Nanobody edits against a RelE/StbE family toxin

The target is a type II toxin-antitoxin system mRNA interferase toxin of the RelE/StbE family, from the Patescibacteria group.

Target sequence: MRLYFTSHFRRVFKQRCRKNQKLKIKIDRQIDLFQNNISHQSLRVHKLKGERINESAFWIEGNLRIVFVKDKQDLILTDIITHDEY

Starting nanobody, numbered sequentially along the chain: QVQLQESGGGLVQPGGSLRLSCAASGSIALITRRGWYRQAPGKQREPVAISLGRFSPEYAEPVKGRFTISRDNAQNKVYLQMNSLKPEDTAVYYCWLFDLFDDEESWGQGTQVTVSS

The two are predicted to dock like this:
Amino acid sequence: MRLYFTSHFRRVFKQRCRKNQKLKIKIDRQIDLFQNNISHQSLRVHKLKGERINESAFWIEGNLRIVFVKDKQDLILTDIITHDEY
Amino acid sequence: QVQLQESGGGLVQPGGSLRLSCAASGSIALITRRGWYRQAPGKQREPVAISLGRFSPEYAEPVKGRFTISRDNAQNKVYLQMNSLKPEDTAVYYCWLFDLFDDEESWGQGTQVTVSS
Repeated sequence: MRLYFTSHFRRVFKQRCRKNQKLKIKIDRQIDLFQNNISHQSLRVHKLKGERINESAFWIEGNLRIVFVKDKQDLILTDIITHDEY
Repeated sequence: QVQLQESGGGLVQPGGSLRLSCAASGSIALITRRGWYRQAPGKQREPVAISLGRFSPEYAEPVKGRFTISRDNAQNKVYLQMNSLKPEDTAVYYCWLFDLFDDEESWGQGTQVTVSS
């Protein structure tokens, strides 16, 4: 199992965490939990709908989610979105 | 910027064991790749053991079954247990860290391991 970040994910991560160290720490912890157990209940993993049907998301905090795709043994983090963006 | 410091190198006889330690200073994300590279005289630096989180470390073929990498995230340390050492393991061993968020490498200064009669 390998973990990858897209360039888009890195840009959004930097933007959302620029003056928010607590969020950076929470994201780091949730990604660590995800790579160790992608089915962990506290992540609330689910598939997205509509145009993003091939993508899934897991919970960070509040309404914030990380979007990912699983391709064979690769986990690719693609975006950080709010629940309102589903 | 992460600073890495190796320790535990030295002179050991063939068949012996050593445990390398790498202490990291600064703020380290949990989402990092950590590991060990080595460079023998006149050769290029090569990967030895790479920790990919809690599961499925990757080892170079010559060290499989003899070397074990482990992490202590609470103390920001990575270890390399080296058993059944051979003269061909003689090299400078470097601690290595790759931060996936920043896409950046960090290296230690290296610690000499010498396996000789």

All structures and effects on binding here are computed, and none is measured by experiment.

The first mutant has histidine in place of Ile31 and tyrosine in place of Asp102. The binder's Ile31, in CDR1, rests against target Phe5, Ile31 and Asp32, while Asp102, in CDR3, grazes target Lys14. Binding is evaluated for the pair, which is predicted to hurt it. No reliable pose emerges. Histidine may be too polar for the partly hydrophobic patch, but either edit could be responsible.

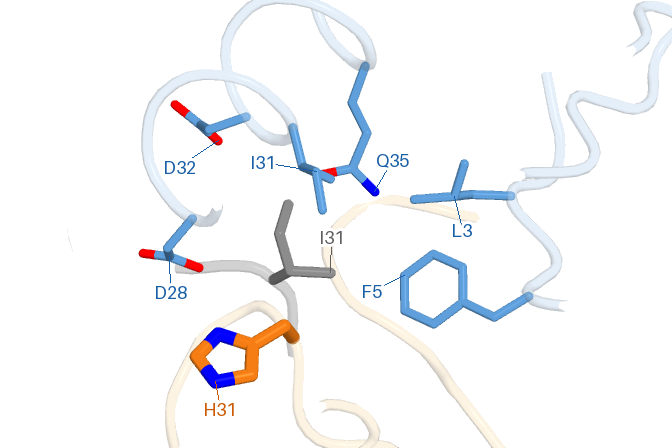
Histidine in place of binder Ile31 near target Phe5, Ile31 and Asp32, with the old side chain gray, the new one orange and target residues blue. The close-ups each come from a single predicted structure, whose polar contacts are dashed; only those that persist from model to model count as bonds in the text.

Next come proline in place of Ala29 (CDR1), which brushes target Asp28, and leucine in place of Asp103 (CDR3), which lies against target Arg10. In the calculation, these edits appear to compromise binding severely. The complex is uncertain. Proline constrains the backbone, and leucine removes a negative charge beside an arginine.

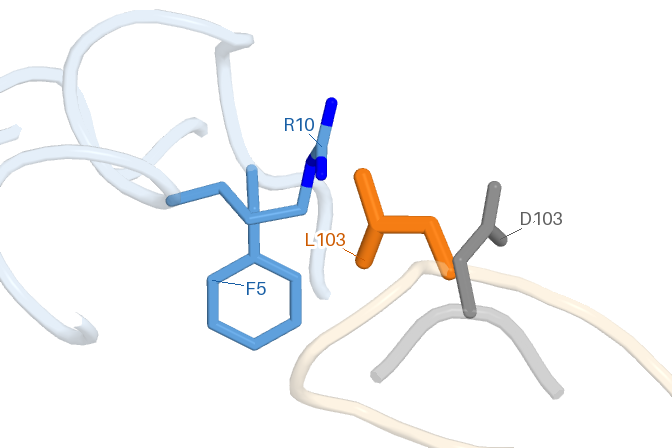
Leucine in place of Asp103, with target Phe5 and Arg10.

Histidine in place of Ala29 is paired with tryptophan in place of Leu100, a CDR3 residue that contacts target Leu3 and Phe5 and makes a backbone hydrogen bond to Arg10. Set against the incumbent, still the starting design, the mutant has far inferior predicted binding. It finds no dependable placement, perhaps because the larger side chains crowd the interface.

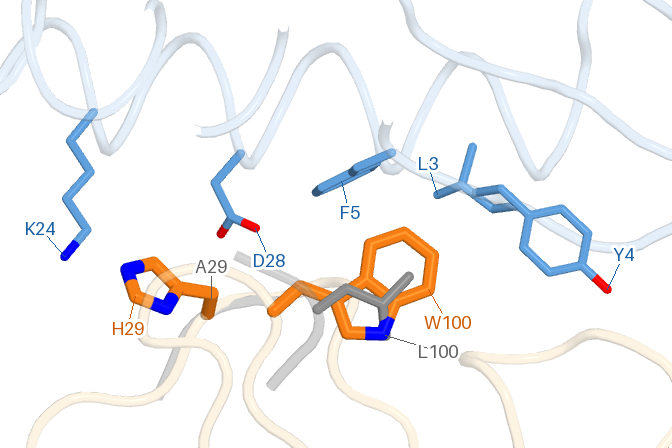
Trp100 and His29 laid onto the earlier pose, near target Leu3, Phe5 and Asp28.

The next mutant has lysine in place of Arg54, threonine in place of Glu58, histidine in place of Leu100 and valine in place of Phe101. In CDR2, Arg54 touches target Asn36 and Glu58 forms a salt bridge with target Arg2. In CDR3, Phe101 sits among target Phe5, Phe13, Asp28 and Ile31. Together the edits greatly hurt predicted binding. The pose is unresolved, and losing the salt bridge or the large ring could each plausibly explain it.

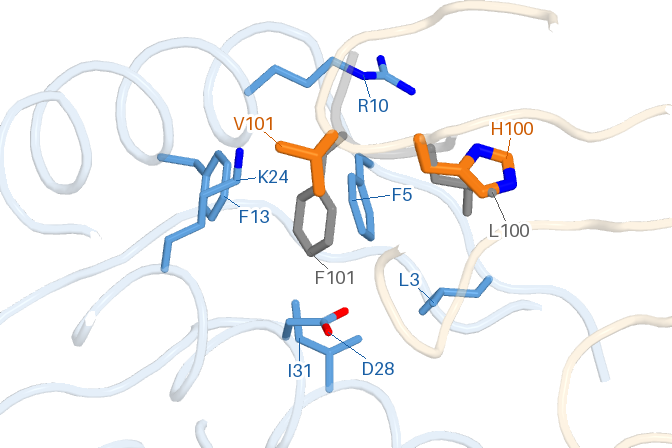
Val101 and His100 laid onto the earlier pose, near target Leu3, Phe5, Phe13 and Ile31.

Aspartate in place of Leu30 comes with methionine in place of Ile31, tyrosine in place of Arg54 and tryptophan in place of Asp102. Leu30, in CDR1, lies along target Asp28, Arg29 and Asp32, with a backbone hydrogen bond to Asp28. The combination appears to compromise modelled binding badly. No trustworthy complex results. One suspect is the new aspartate, which could be repelled by the target's acidic residues.

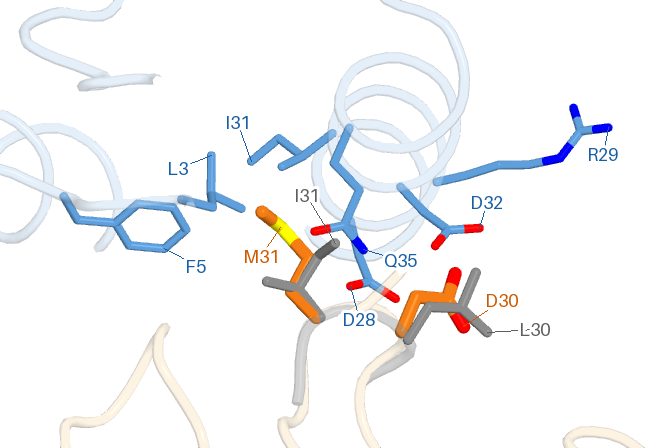
Met31 and Asp30 laid onto the earlier pose, near target Phe5, Asp28, Arg29 and Asp32.

Proline in place of Ala29, at the edge of target Asp28, is now tried alone. Against the incumbent, its predicted binding is far inferior. The placement is again uncertain, so proline alone suffices to do the damage. Since alanine makes so little contact, the likely cause is distortion of the loop that presents binder residues 30 and 31.

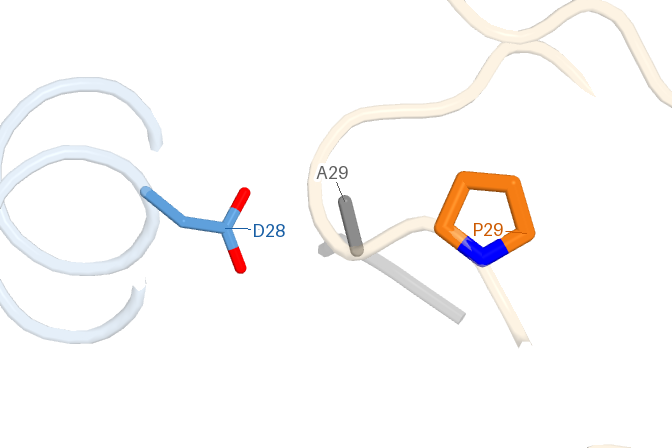
Pro29 laid onto the earlier pose, beside target Asp28.

Histidine in place of Leu100, which touches target Leu3, Phe5 and Arg10, is also evaluated alone. It helps predicted binding, and this mutant becomes the incumbent. His100 keeps the leucine's contacts, and binder Ile31 now reaches target Leu3. The flat, polar ring may suit a strand that offers both hydrophobic side chains and backbone partners, though the contacts change too little to settle this.

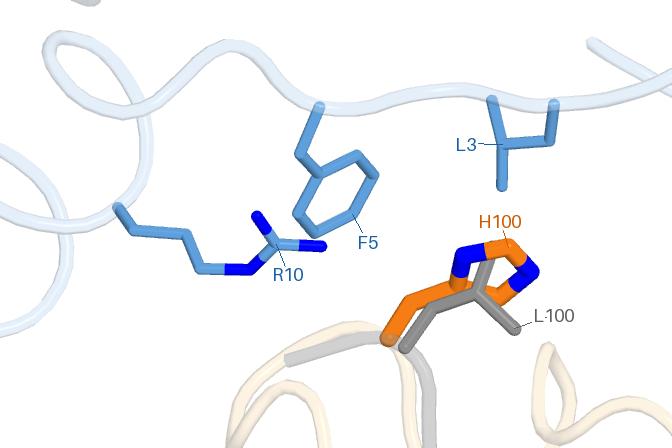
Histidine in place of Leu100, with target Leu3, Phe5 and Arg10.

Isoleucine in place of Leu30, which covers target Asp28, Arg29 and Asp32, joins alanine in place of Phe98, a CDR3 residue just touching target Arg10. The calculation points to sharply compromised binding and gives no credible pose. Branching near the backbone may fit poorly at position 30, or Phe98 may be needed to support its own loop.

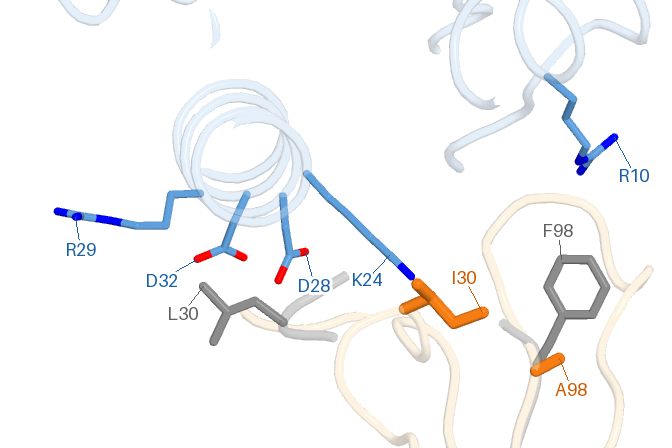
Ile30 and Ala98 laid onto the earlier pose, near target Arg10, Asp28, Arg29 and Asp32.

The next edits are tyrosine in place of Phe98 and leucine in place of Phe101, whose ring now meets target Phe5, Phe13, Ile27, Asp28 and Ile31. Predicted binding is far inferior to the incumbent's. Tyr98 hydrogen-bonds to target Arg10 and binder Asp102 pairs with target Lys24, but Leu101 retains only target Phe13 and Asp28. Contacts with target Leu3 and Asn36 are lost elsewhere. Leucine probably underfills the hydrophobic pocket.

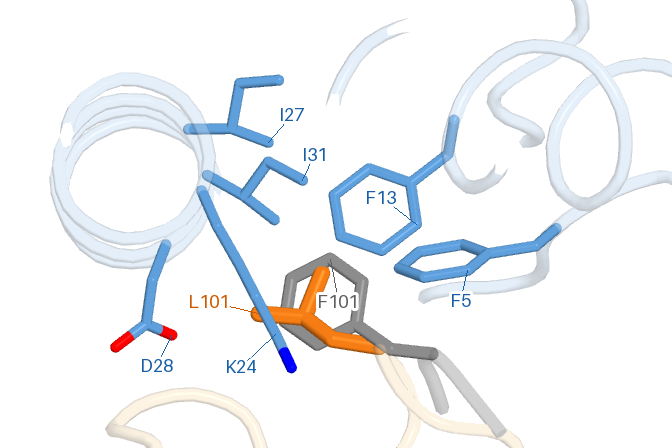
Leucine in place of Phe101, with target Phe5, Phe13, Ile27, Asp28 and Ile31.

Tyrosine in place of Arg33 is evaluated with tyrosine in place of Phe101, the pocket residue. In the incumbent, Arg33 of CDR1 sits close to the like charge of target Arg2. The pair is predicted to help binding, and both edits carry forward. Tyr33 hydrogen-bonds to the backbone of target Leu3, while Tyr101 keeps most of the ring contacts and adds a hydrogen bond to target Asp28. Binder Asp102 gains a salt bridge with target Lys14, although binder Ile31 and Arg54 lose backbone hydrogen bonds. Relieved repulsion and the new hydroxyl bonds may both contribute.

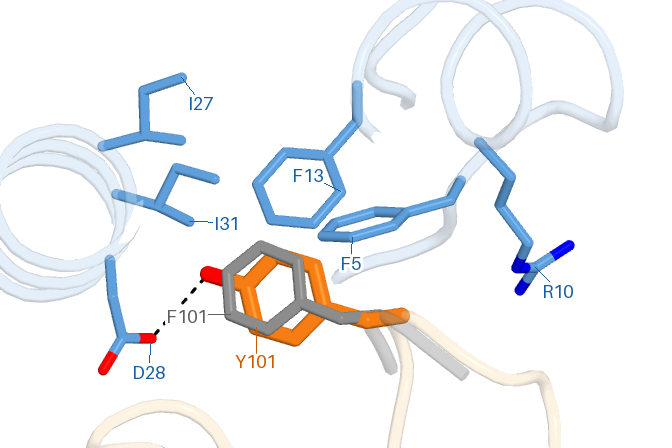
Tyrosine in place of Phe101, with target Phe5, Phe13, Asp28 and Ile31.

Tryptophan in place of Glu58, the partner of target Arg2, comes with leucine in place of Tyr101, which fills the pocket and bonds to target Asp28. Modelled binding appears heavily compromised, and the nanobody has no settled position. The mutant gives up both an acidic partner and an aromatic anchor, and their costs cannot be separated.

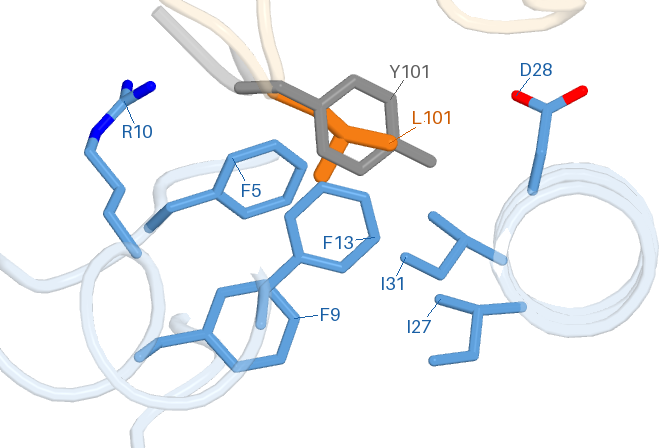
Leucine in place of Tyr101, with target Phe5, Phe13, Asp28 and Ile31.

Tyrosine in place of Phe98, which now has no lasting target contact, is tried alone. Its predicted binding is essentially indistinguishable from that of the incumbent, which stays. Tyr98 hydrogen-bonds to target Arg10 and binder Arg54 reaches target Gln35, but the Lys14 salt bridge and binder Ile31's contact with target Leu3 disappear. Gains and losses seem to cancel. This suggests that Leu101 was the liability when paired with Tyr98, although the background has since changed.

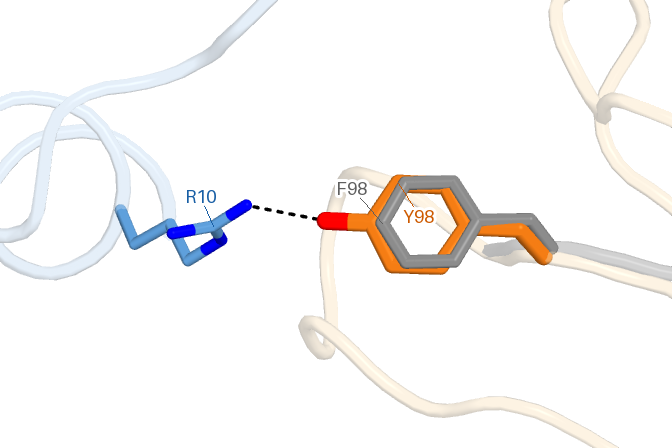
Tyrosine in place of Phe98, beside target Arg10.

The next mutant has valine in place of Ile31, tryptophan in place of Tyr33, methionine in place of Leu52 and tryptophan in place of Tyr101. Leu52, in CDR2, touches target Arg2, and the tyrosines bond to target Leu3 and Asp28. The set greatly hurts predicted binding. Trp101 reaches target Phe9 and Ile27, Trp33 and Met52 bond to target Gln35, and Val31 makes a backbone bond to target Asp28. However, both tyrosine hydrogen bonds and the Lys14 salt bridge are gone, which may outweigh the added contact.

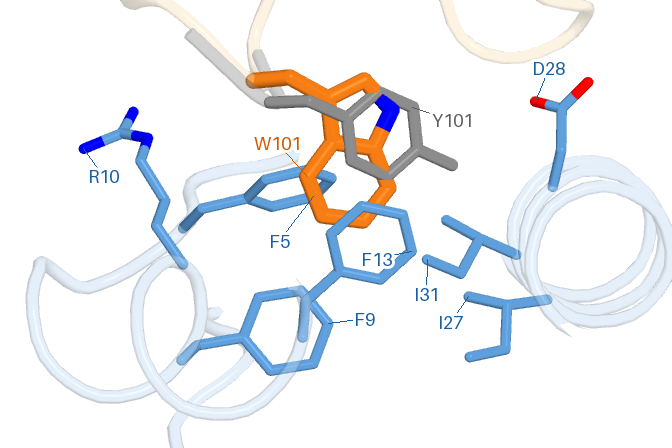
Tryptophan in place of Tyr101, with target Phe5, Phe9, Phe13, Ile27 and Ile31.

Tyrosine in place of Ile31 accompanies glutamate in place of Asp103. The isoleucine contacts target Leu3, Phe5, Ile31 and Asp32, and the aspartate now forms a salt bridge with target Arg10. In the model, the edits appear to compromise binding severely. No convincing pose remains. Glutamate preserves the charge, so tyrosine's bulk is a natural suspect, though the longer acid could also fit badly.

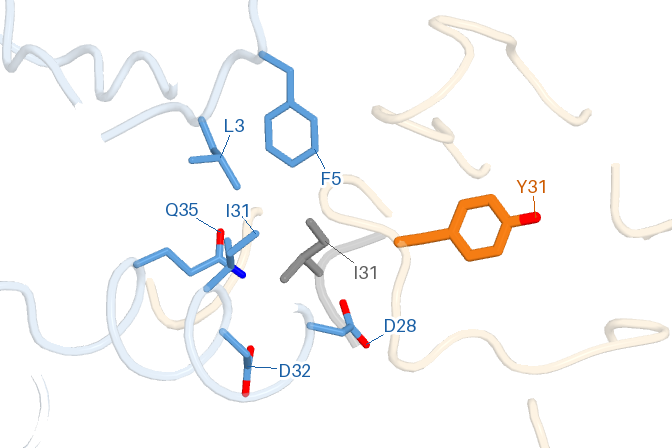
Tyr31 laid onto the earlier pose, near target Leu3, Phe5, Ile31 and Asp32.

Valine in place of Ile31 returns, with threonine in place of both Phe55 and Pro57 and glutamate in place of Asp102. The two CDR2 residues make no persistent target contact, while Asp102 pairs with target Lys14. Predicted binding is superior, and this mutant takes over as the incumbent. Val31 gives up target Leu3 and Phe5 but touches Asp28 and restores the backbone bond to it. Glu102 keeps the salt bridge, Thr55 skims target Asn36, Thr57 stays clear, and binder Arg54 regains its backbone bond to Asn36. The loops may sit better against the helix, but no single edit can be credited.

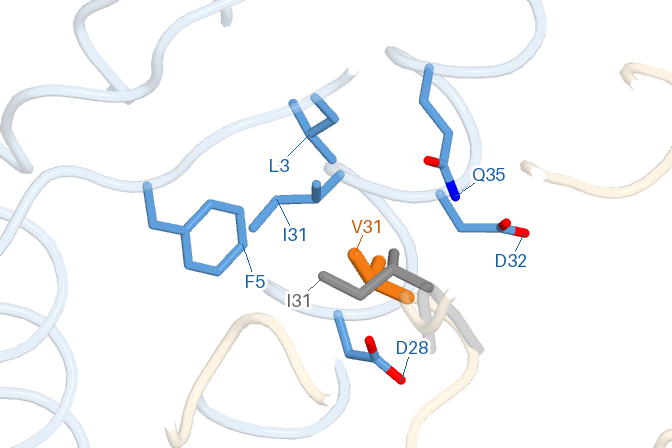
Valine in place of binder Ile31, with target Asp28, Ile31 and Asp32.

Aspartate in place of Arg54 is evaluated with tryptophan in place of Tyr101, the partner of target Asp28. Arg54 now forms a salt bridge with target Asp32 besides contacting Asn36. The pair is predicted to hurt binding greatly. Asp54 still bonds to Asn36 but puts a negative charge beside Asp32, a likely penalty. Trp101 keeps a hydrogen bond to Asp28 and extends to target Phe9 and Ile27, so lost contact does not implicate it here.

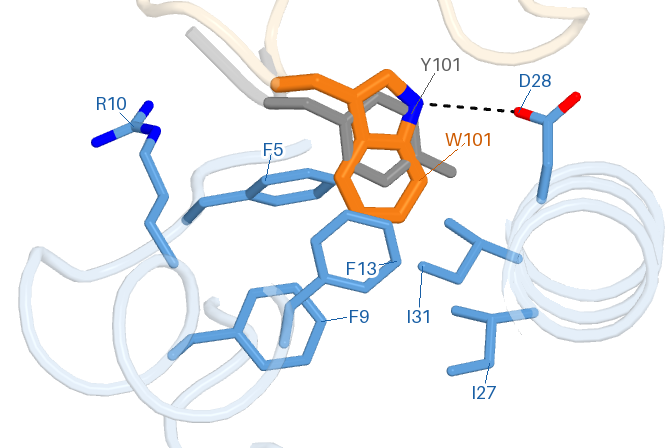
Tryptophan in place of Tyr101, with target Phe5, Phe9, Phe13, Ile27 and Asp28.

Next are glycine in place of Leu30, proline in place of Ile50, valine in place of Tyr101 and glutamine in place of Asp103. Ile50, in CDR2, has no stable target contact, while the others engage the target's Asp28 helix, pocket and Arg10, respectively. Computed binding appears drastically compromised, and the pose is indeterminate. Smaller side chains, a lost charge and a constrained backbone are all possible causes.

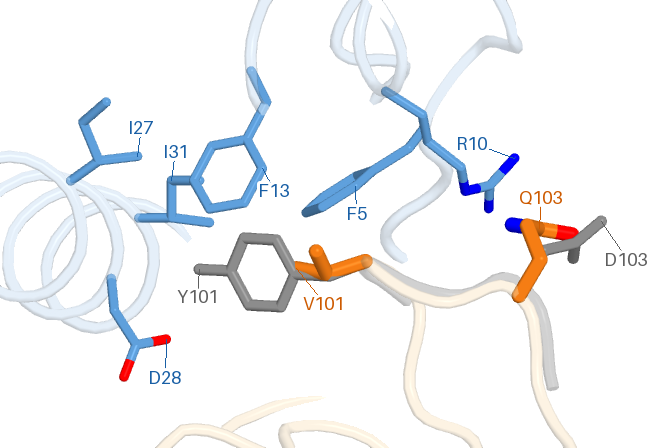
Val101 and Gln103 laid onto the earlier pose, near target Phe5, Arg10, Phe13 and Asp28.

Lysine in place of Ile50 comes with tryptophan in place of His100, phenylalanine in place of Tyr101 and methionine in place of Glu102. His100 now hydrogen-bonds to the backbone of target Leu3, Tyr101 bonds to target Asp28, and Glu102 pairs with target Lys14. Predicted binding is far inferior to the incumbent's, with no reliable complex. Phenylalanine was accommodated earlier, so crowding by Trp100, the lost salt bridge or Lys50 seems a likelier cause.

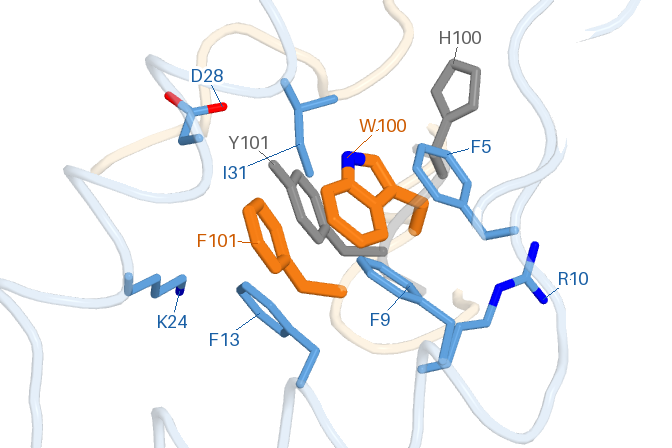
Phe101 and Trp100, with target Leu3, Phe5, Phe13 and Asp28.

Arginine in place of both Tyr33 and Tyr101, which hydrogen-bond to target Leu3 and Asp28, is evaluated next. It greatly hurts predicted binding and leaves the placement in doubt. Arg33 was present in earlier well-defined complexes, despite its proximity to target Arg2, so a charge in the largely hydrophobic pocket at position 101 is probably the greater problem.

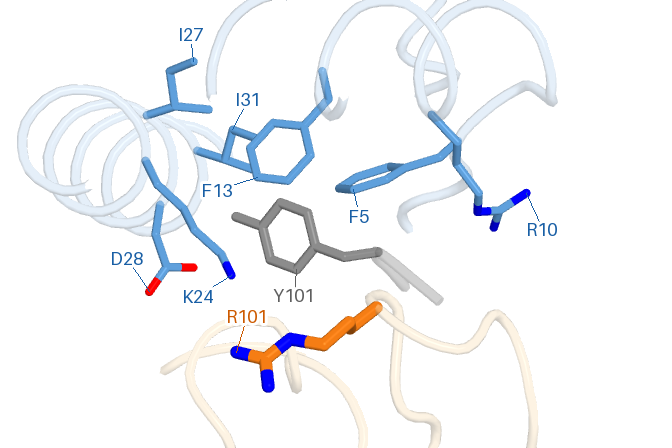
Arg101 laid onto the earlier pose, near target Phe5, Phe13, Asp28 and Ile31.

The best design overall is the remaining incumbent, carrying Val31, Tyr33, Thr55, Thr57, His100, Tyr101 and Glu102. Its predicted binding is far better than the starting design's, and its interface is modelled with confidence.

Final sequence: QVQLQESGGGLVQPGGSLRLSCAASGSIALVTYRGWYRQAPGKQREPVAISLGRTSTEYAEPVKGRFTISRDNAQNKVYLQMNSLKPEDTAVYYCWLFDHYEDEESWGQGTQVTVSS

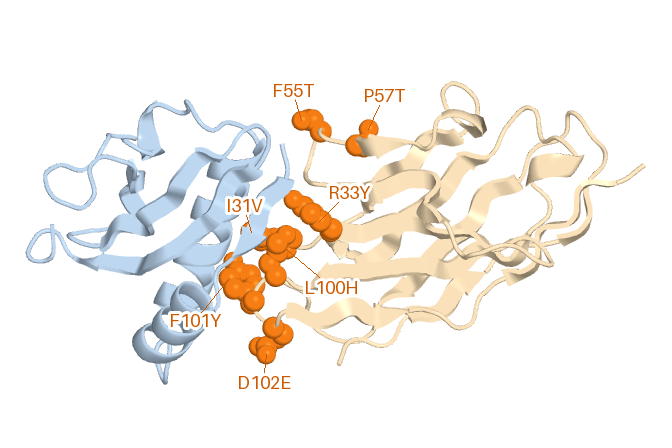
The whole final complex, with the target pale blue, the binder pale orange and side chains that differ from the start as orange spheres.

The predictions favor an aromatic anchor at binder position 101, among target Phe5, Phe13 and Ile31, with tyrosine adding a hydrogen bond to target Asp28. Beside it, they favor histidine at 100 and tyrosine at 33, both bonding to the backbone of target Leu3. Along the target helix bearing Asp28 and Asp32, they favor leucine at binder position 30 and a compact, branched hydrophobic residue at 31. Around this core, the favored charges are complementary: binder Arg54 faces target Asp32, and acids at binder positions 58, 102 and 103 face target Arg2, Lys14 and Arg10, respectively.

The clearest thing to avoid is proline at binder position 29. The predictions also disfavor aliphatic residues or arginine at 101, tryptophan at 100 or 101, large rings at 31, and acids near target Asp28 and Asp32, although these appear only alongside other edits. An extra hydrogen bond or a wider contact surface brings no predicted gain in the mutants that give up existing interactions for it.